# Engineering an antibody Fv against a bacterial KTSC domain-containing protein

The starting design is an antibody Fv that sits across a group of strands and a helix on its target, a bacterial KTSC domain-containing protein. The structures and all effects on binding come from computational prediction, not measurement.

Target sequence: MLLKRVVQLDDNGVEDVIEAIYDSSNLLKTTYLPKQQILYIYFKKGVVYSYYNVDKAVYTEFETAESQGTYHNKNFKNNNKYPYSKEFKMLNFEIQNINEEIEEALKNKLSQSNNG

Starting design: VH: QVQLQQSDAELVKPGASVKISCKASGYIFTDDSMHWVKQKPEQGLEWIGYIQFKNGKAKYNEKFKGKATLTADKSSSTAYMQLNSLTSEDSAVYFCKMGSHAYWGQGTTLTVSS VL: DIVMTQSQKFMSTSLGNRVSVTCKASQNINDDLAWFQQKPGQSPKTLIYSASKRYSGVPDRFTGSGSGTDFTLTINNVQSEDLAEYFCQQEDDEPYTFGGGTKLEIK

Residues are numbered sequentially along each chain, not by an antibody convention.

Heavy-chain Y27 and F29 lie on the target's strands, while heavy-chain Y50, Q52 and K54 follow its helix from F93 to E101. Light-chain residues meet target E87, F88, K89 and L91. Each mutant is built on and compared with the baseline, the best design so far.

## Contacts along the helix and strands

The first mutant is heavy-chain K54A, in CDR-H2, where the lysine forms a salt bridge with target E101. Incorporating K54A is predicted to reduce affinity. The mutant has no reliable pose, but alanine cannot pair with a charge, which probably explains the loss.

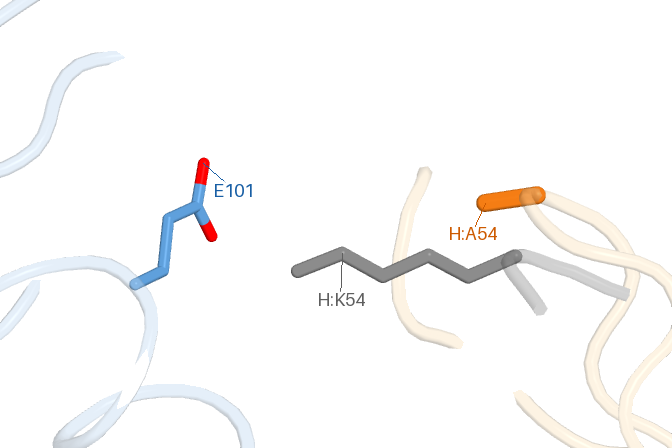
Heavy-chain K54A beside target E101, with the old side chain gray, the new one orange and target residues blue. The close-ups each come from a single predicted structure, whose polar contacts are dashed; the text goes by what most predictions agree on, which may be fewer bonds.

Heavy-chain Q52G removes a glutamine that rests against target F93 and hydrogen-bonds to N97. Applied to the baseline, it disfavors predicted binding. The placement becomes uncertain, plausibly because glycine supplies neither the packing surface nor the amide.

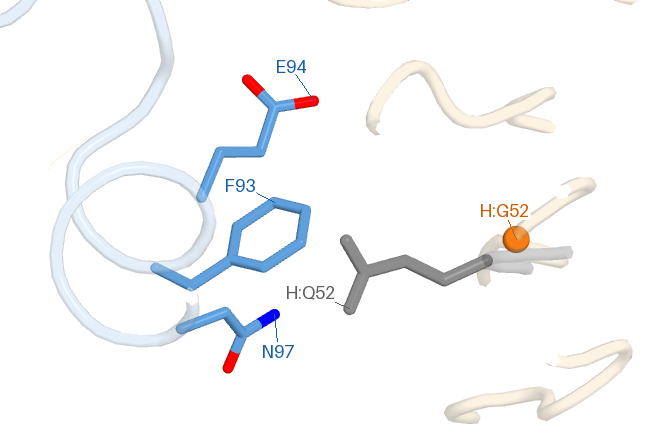
Heavy-chain Q52G with target F93, E94 and N97.

Heavy-chain D31K reverses a charge in CDR-H1. The aspartate pairs with target K29 and touches I98, but also lies near the negative E101. Modelled binding with D31K worsens. No dependable pose emerges; repulsion from K29 may outweigh any attraction to E101. The starting design remains the baseline.

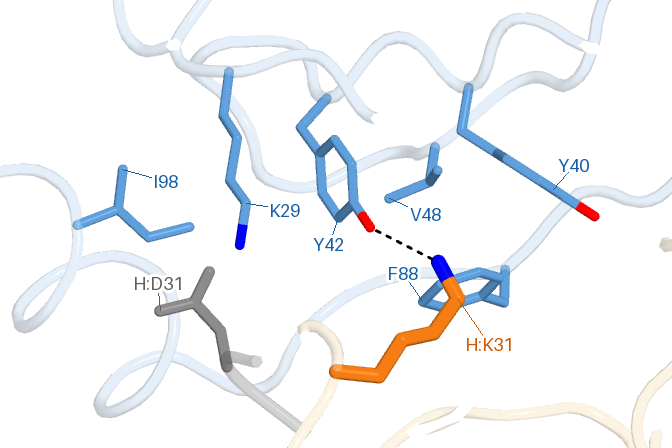
Heavy-chain D31K with target K29, Y40, Y42, V48, F88 and I98.

## Around F88 and K89

The next mutant combines heavy-chain K54S, at the bridge to target E101, with light-chain Y49R, at a framework tyrosine lying against target E87 and F88. For this pair, predicted affinity declines sharply. The pose is unresolved. Giving up both a salt bridge and an aromatic contact is a likely cause, though the share of each is unknown.

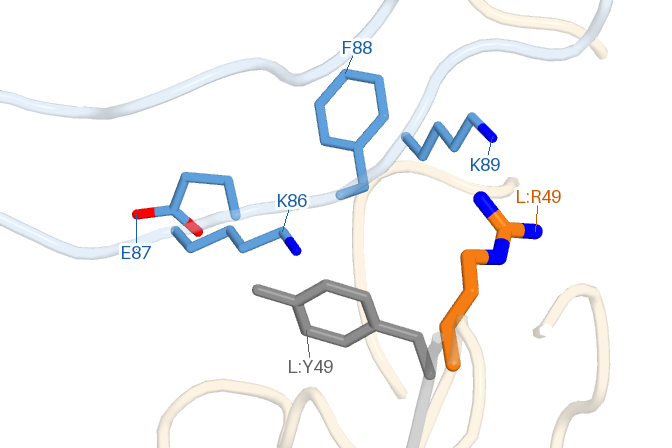
Light-chain Y49R with target K86, E87, F88 and K89, the mutant overlaid on the earlier design's pose.

Heavy-chain S100G alters a CDR-H3 serine that touches target F88. Placed in the baseline, it favorably shifts predicted binding. G100 makes a backbone-to-backbone hydrogen bond with target K89. Heavy-chain H101 now meets target F88, Y103 bonds to target E87, and the S33 backbone bonds to target E94. Glycine's small size and flexibility probably let the loop settle closer. S100G joins the baseline.

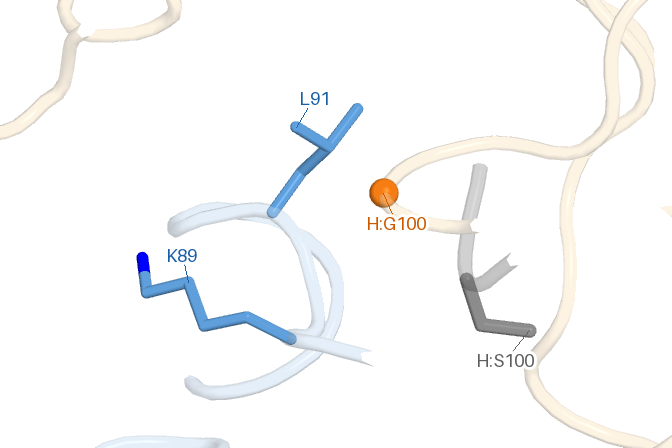
Heavy-chain S100G with target K89 and L91, the earlier binder overlaid on the mutant's pose.

Heavy-chain H101L replaces the histidine now resting on target F88. Incorporating it is expected to leave affinity about the same. Leucine finds no stable contact and heavy-chain Y103 loses its bond to target E87, but gains elsewhere, including light-chain Y49 against target F88, may compensate. The baseline keeps histidine.

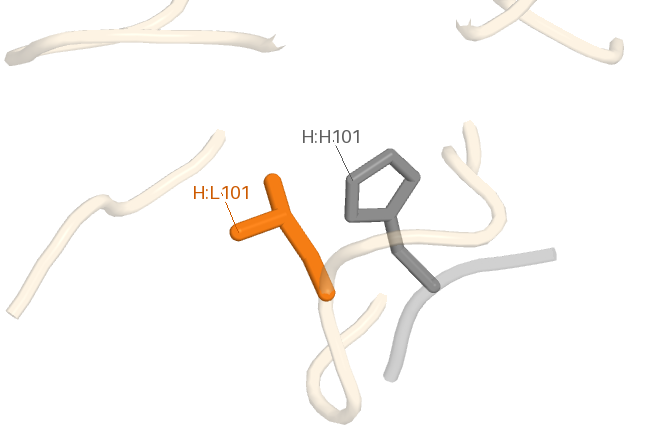
Heavy-chain H101L, the earlier binder overlaid on the mutant's pose, with no target residue near enough to draw.

## The heavy chain's first two loops

Heavy-chain Y50P replaces a CDR-H2 tyrosine lying against target F93. Applied to the baseline, it is roughly neutral for predicted binding and is not adopted. Proline still touches F93. Heavy-chain S33 gains packing on target F93 and E94, perhaps offsetting Y27's lost contacts with target V17, E19 and T31.

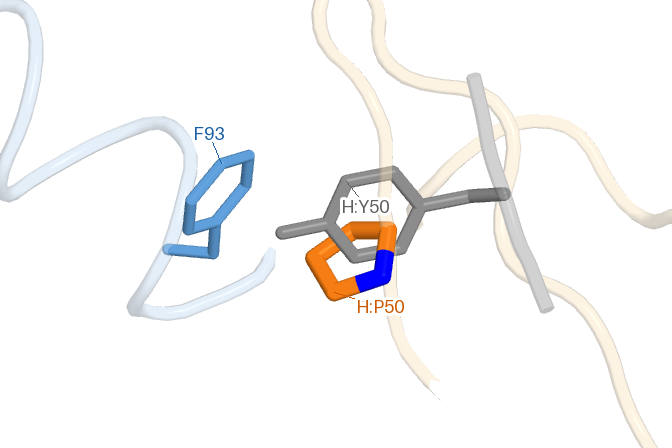
Heavy-chain Y50P beside target F93.

Heavy-chain F29Y adds a hydroxyl to a ring nestled among target Y40, Y42 and F88. Predicted binding with F29Y worsens greatly. Of these partners tyrosine retains only F88, and heavy-chain Y27 leaves target V17 and E19 for Y40. The aromatic cluster probably lacks room or a suitable partner for the hydroxyl, so phenylalanine stays.

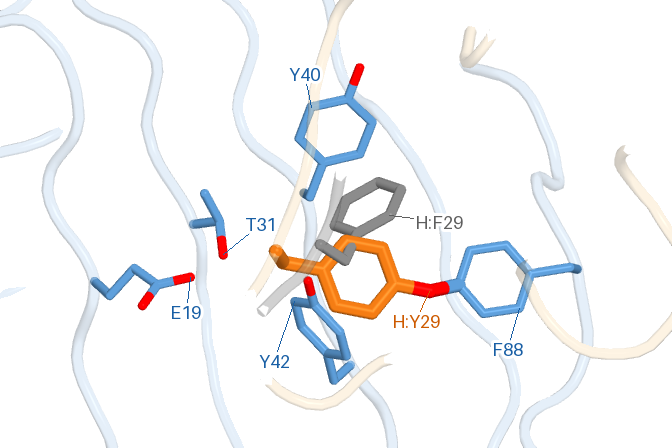
Heavy-chain F29Y with target E19, T31, Y40, Y42 and F88.

Heavy-chain D32L replaces an aspartate close to the like charge of target E94. For this mutant, computed affinity improves. Leucine packs against target F88 and M90, although heavy-chain F29 loses touch with target Y42. The change likely helps twice, removing repulsion and covering hydrophobic surface. The baseline now carries S100G and D32L.

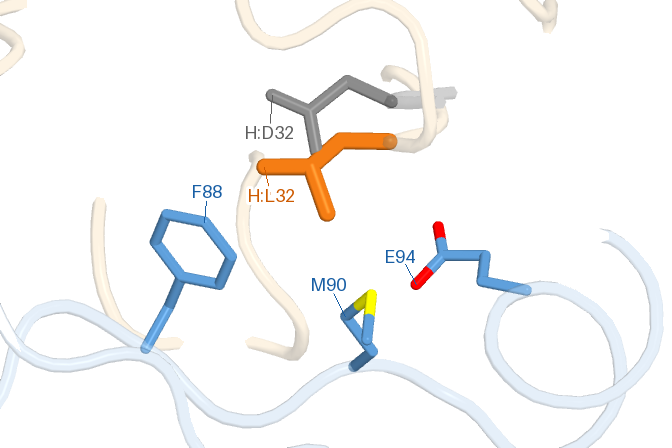
Heavy-chain D32L with target F88, M90 and E94.

Heavy-chain S33Y enlarges a serine that hydrogen-bonds to target E94 through both side chain and backbone. Placed in the baseline, it shifts predicted binding strongly for the worse. Tyrosine lies against target F93 and E94 and bonds to N97, but both bonds to E94 vanish. The pose moves, and heavy-chain Y27 leaves target V17, E19 and T31. The ring seems too large for the original fit, and the change is dropped.

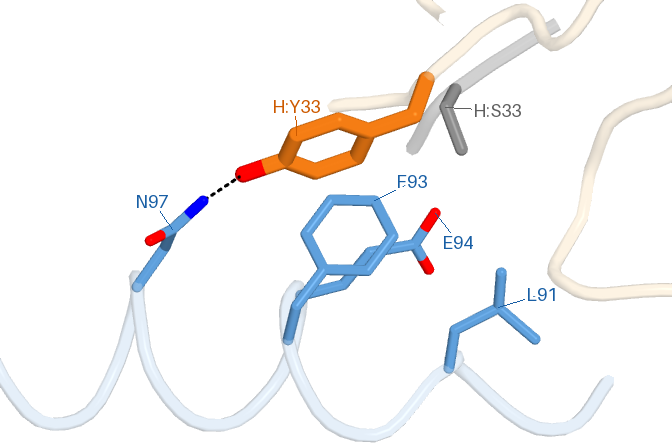
Heavy-chain S33Y with target L91, F93, E94 and N97.

Heavy-chain Y50V revisits the tyrosine against target F93. Incorporating it is predicted to reduce affinity, so tyrosine stays. Valine still touches F93, as proline did in an earlier baseline, and the contacts do not explain their different outcomes.

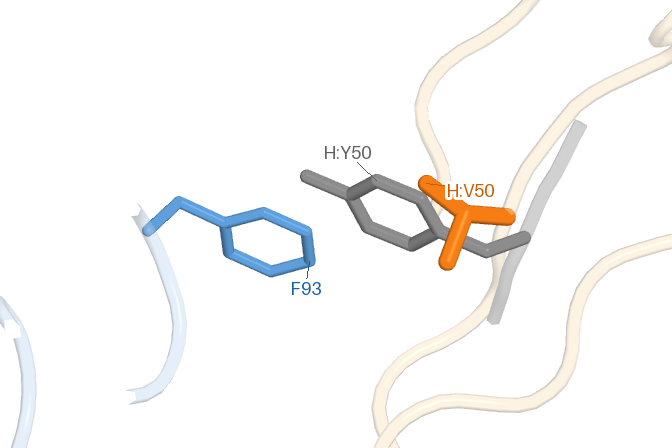
Heavy-chain Y50V beside target F93.

## CDR-L2 and the neighboring heavy-chain loops

Light-chain R54T alters a CDR-L2 residue whose backbone hydrogen-bonds to target K86. Applied to the baseline, it is about neutral for modelled binding. Threonine keeps the bond, presumably because it does not involve the side chain. The baseline is unchanged.

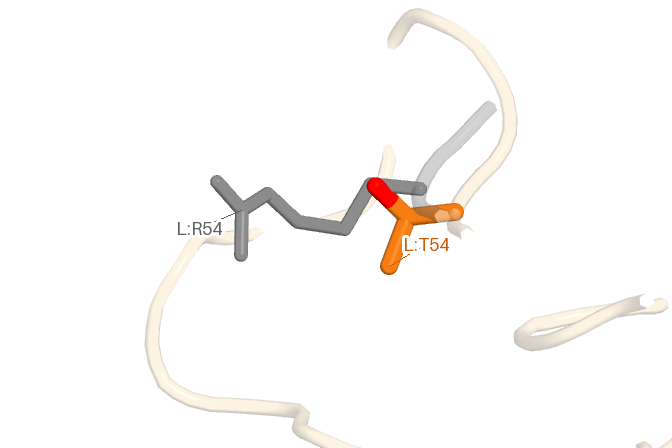
Light-chain R54T, with no target residue near enough to draw.

Heavy-chain Y103H replaces a CDR-H3 tyrosine that has no stable target contact in the current baseline. Predicted binding with Y103H holds. Histidine makes no lasting contact either, so little appears to be gained or lost.

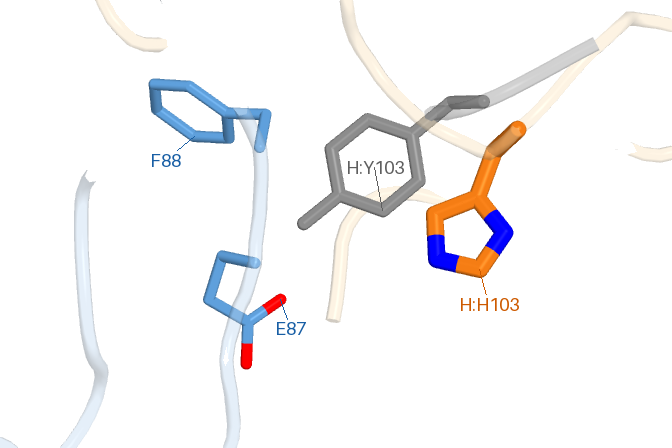
Heavy-chain Y103H with target E87 and F88.

Heavy-chain Y103K puts a positive charge in place of the same tyrosine. For this mutant, predicted affinity stays about level. Lysine forms no persistent salt bridge with nearby target E87, suggesting that proximity alone is not enough. Tyrosine is retained.

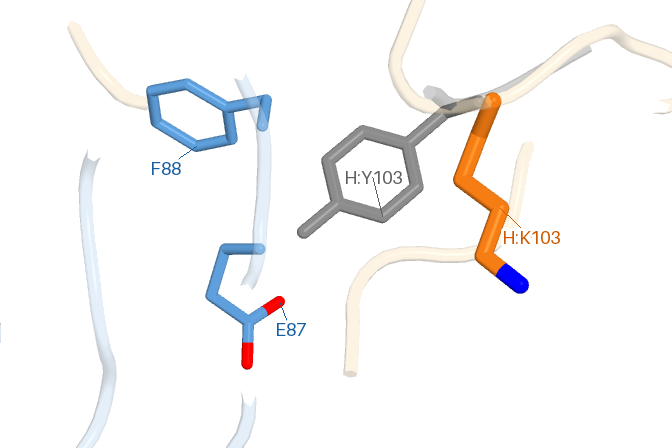
Heavy-chain Y103K with target E87 and F88.

Heavy-chain H101N comes together with light-chain Y55K. The histidine by now has no stable contact, while the CDR-L2 tyrosine touches target F88 and bonds to the backbone of target K89. Placed in the baseline, the pair favorably shifts predicted binding. N101 now bonds to the K89 backbone, and K55 to that of target E87. Light-chain D32 trades a hydrogen bond to target N92 for a salt bridge with K89, while light-chain Y49 and K53 gain packing on target F88 and V47, respectively. Better pairing with the exposed backbone may be the reason, but neither change can be credited alone. Both enter the baseline.

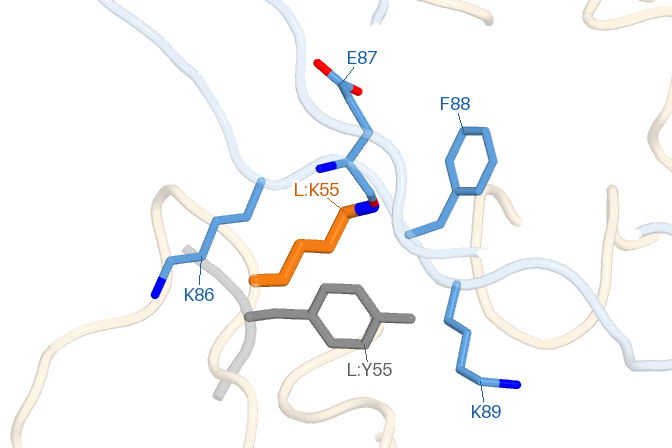
Light-chain Y55K with target K86, E87, F88 and K89.

Heavy-chain G56L adds a side chain to a CDR-H2 position with no stable target contact. Incorporating it is not expected to alter affinity appreciably. Leucine also fails to engage, probably lying too far away, and is not kept.

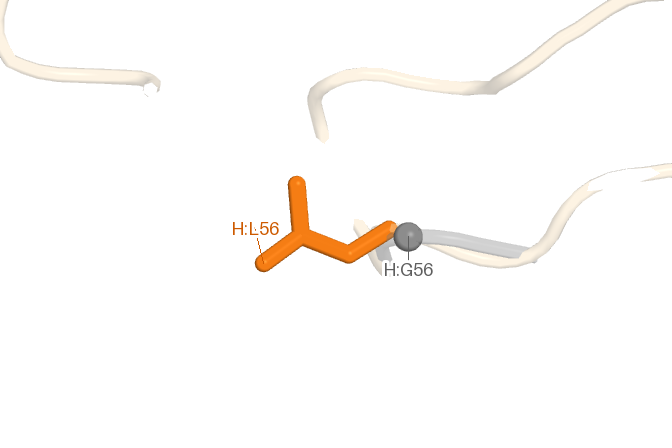
Heavy-chain G56L, with no target residue near enough to draw.

## What the target wants from a binder

The best design carries heavy-chain D32L, S100G and H101N with light-chain Y55K. Its interface is modelled with confidence, and it is predicted to bind far better than the starting design.

Final design: VH: QVQLQQSDAELVKPGASVKISCKASGYIFTDLSMHWVKQKPEQGLEWIGYIQFKNGKAKYNEKFKGKATLTADKSSSTAYMQLNSLTSEDSAVYFCKMGGNAYWGQGTTLTVSS VL: DIVMTQSQKFMSTSLGNRVSVTCKASQNINDDLAWFQQKPGQSPKTLIYSASKRKSGVPDRFTGSGSGTDFTLTINNVQSEDLAEYFCQQEDDEPYTFGGGTKLEIK

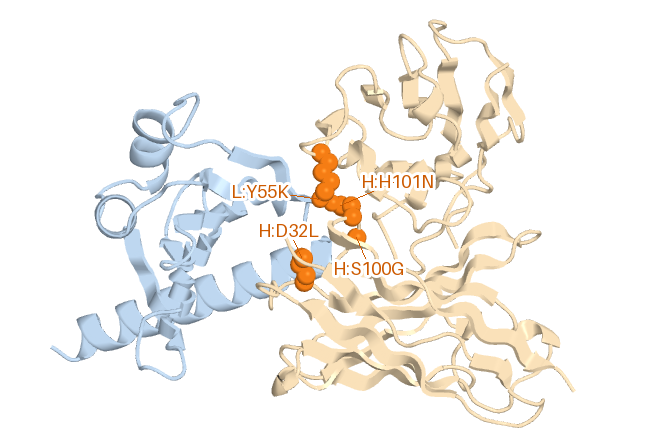
The whole final complex, with the target pale blue, the binder pale orange and side chains that differ from the start as orange spheres.

The predictions favor hydrophobic cover around target F88, with phenylalanine at heavy-chain 29, leucine at heavy-chain 32 and the original tyrosine at light-chain 49. Along the neighboring target backbone, they favor glycine at heavy-chain 100 and, as a pair, the hydrogen-bond donors heavy-chain N101 and light-chain K55.

Around the helix, they favor matched polar partners on the heavy chain: a small S33 for target E94, Q52 for target N97, K54 for target E101, and D31 for target K29 on the adjoining strand. Heavy-chain Y50 covers target F93, where proline is tolerated but valine is not.

On the heavy chain, the predictions argue against a hydroxyl on the ring at 29, a positive charge at 31, a negative charge at 32, a bulky ring at 33, and stripping the side chains from 52 or 54. The changes tried at heavy-chain 56 and 103 and light-chain 54 make little predicted difference.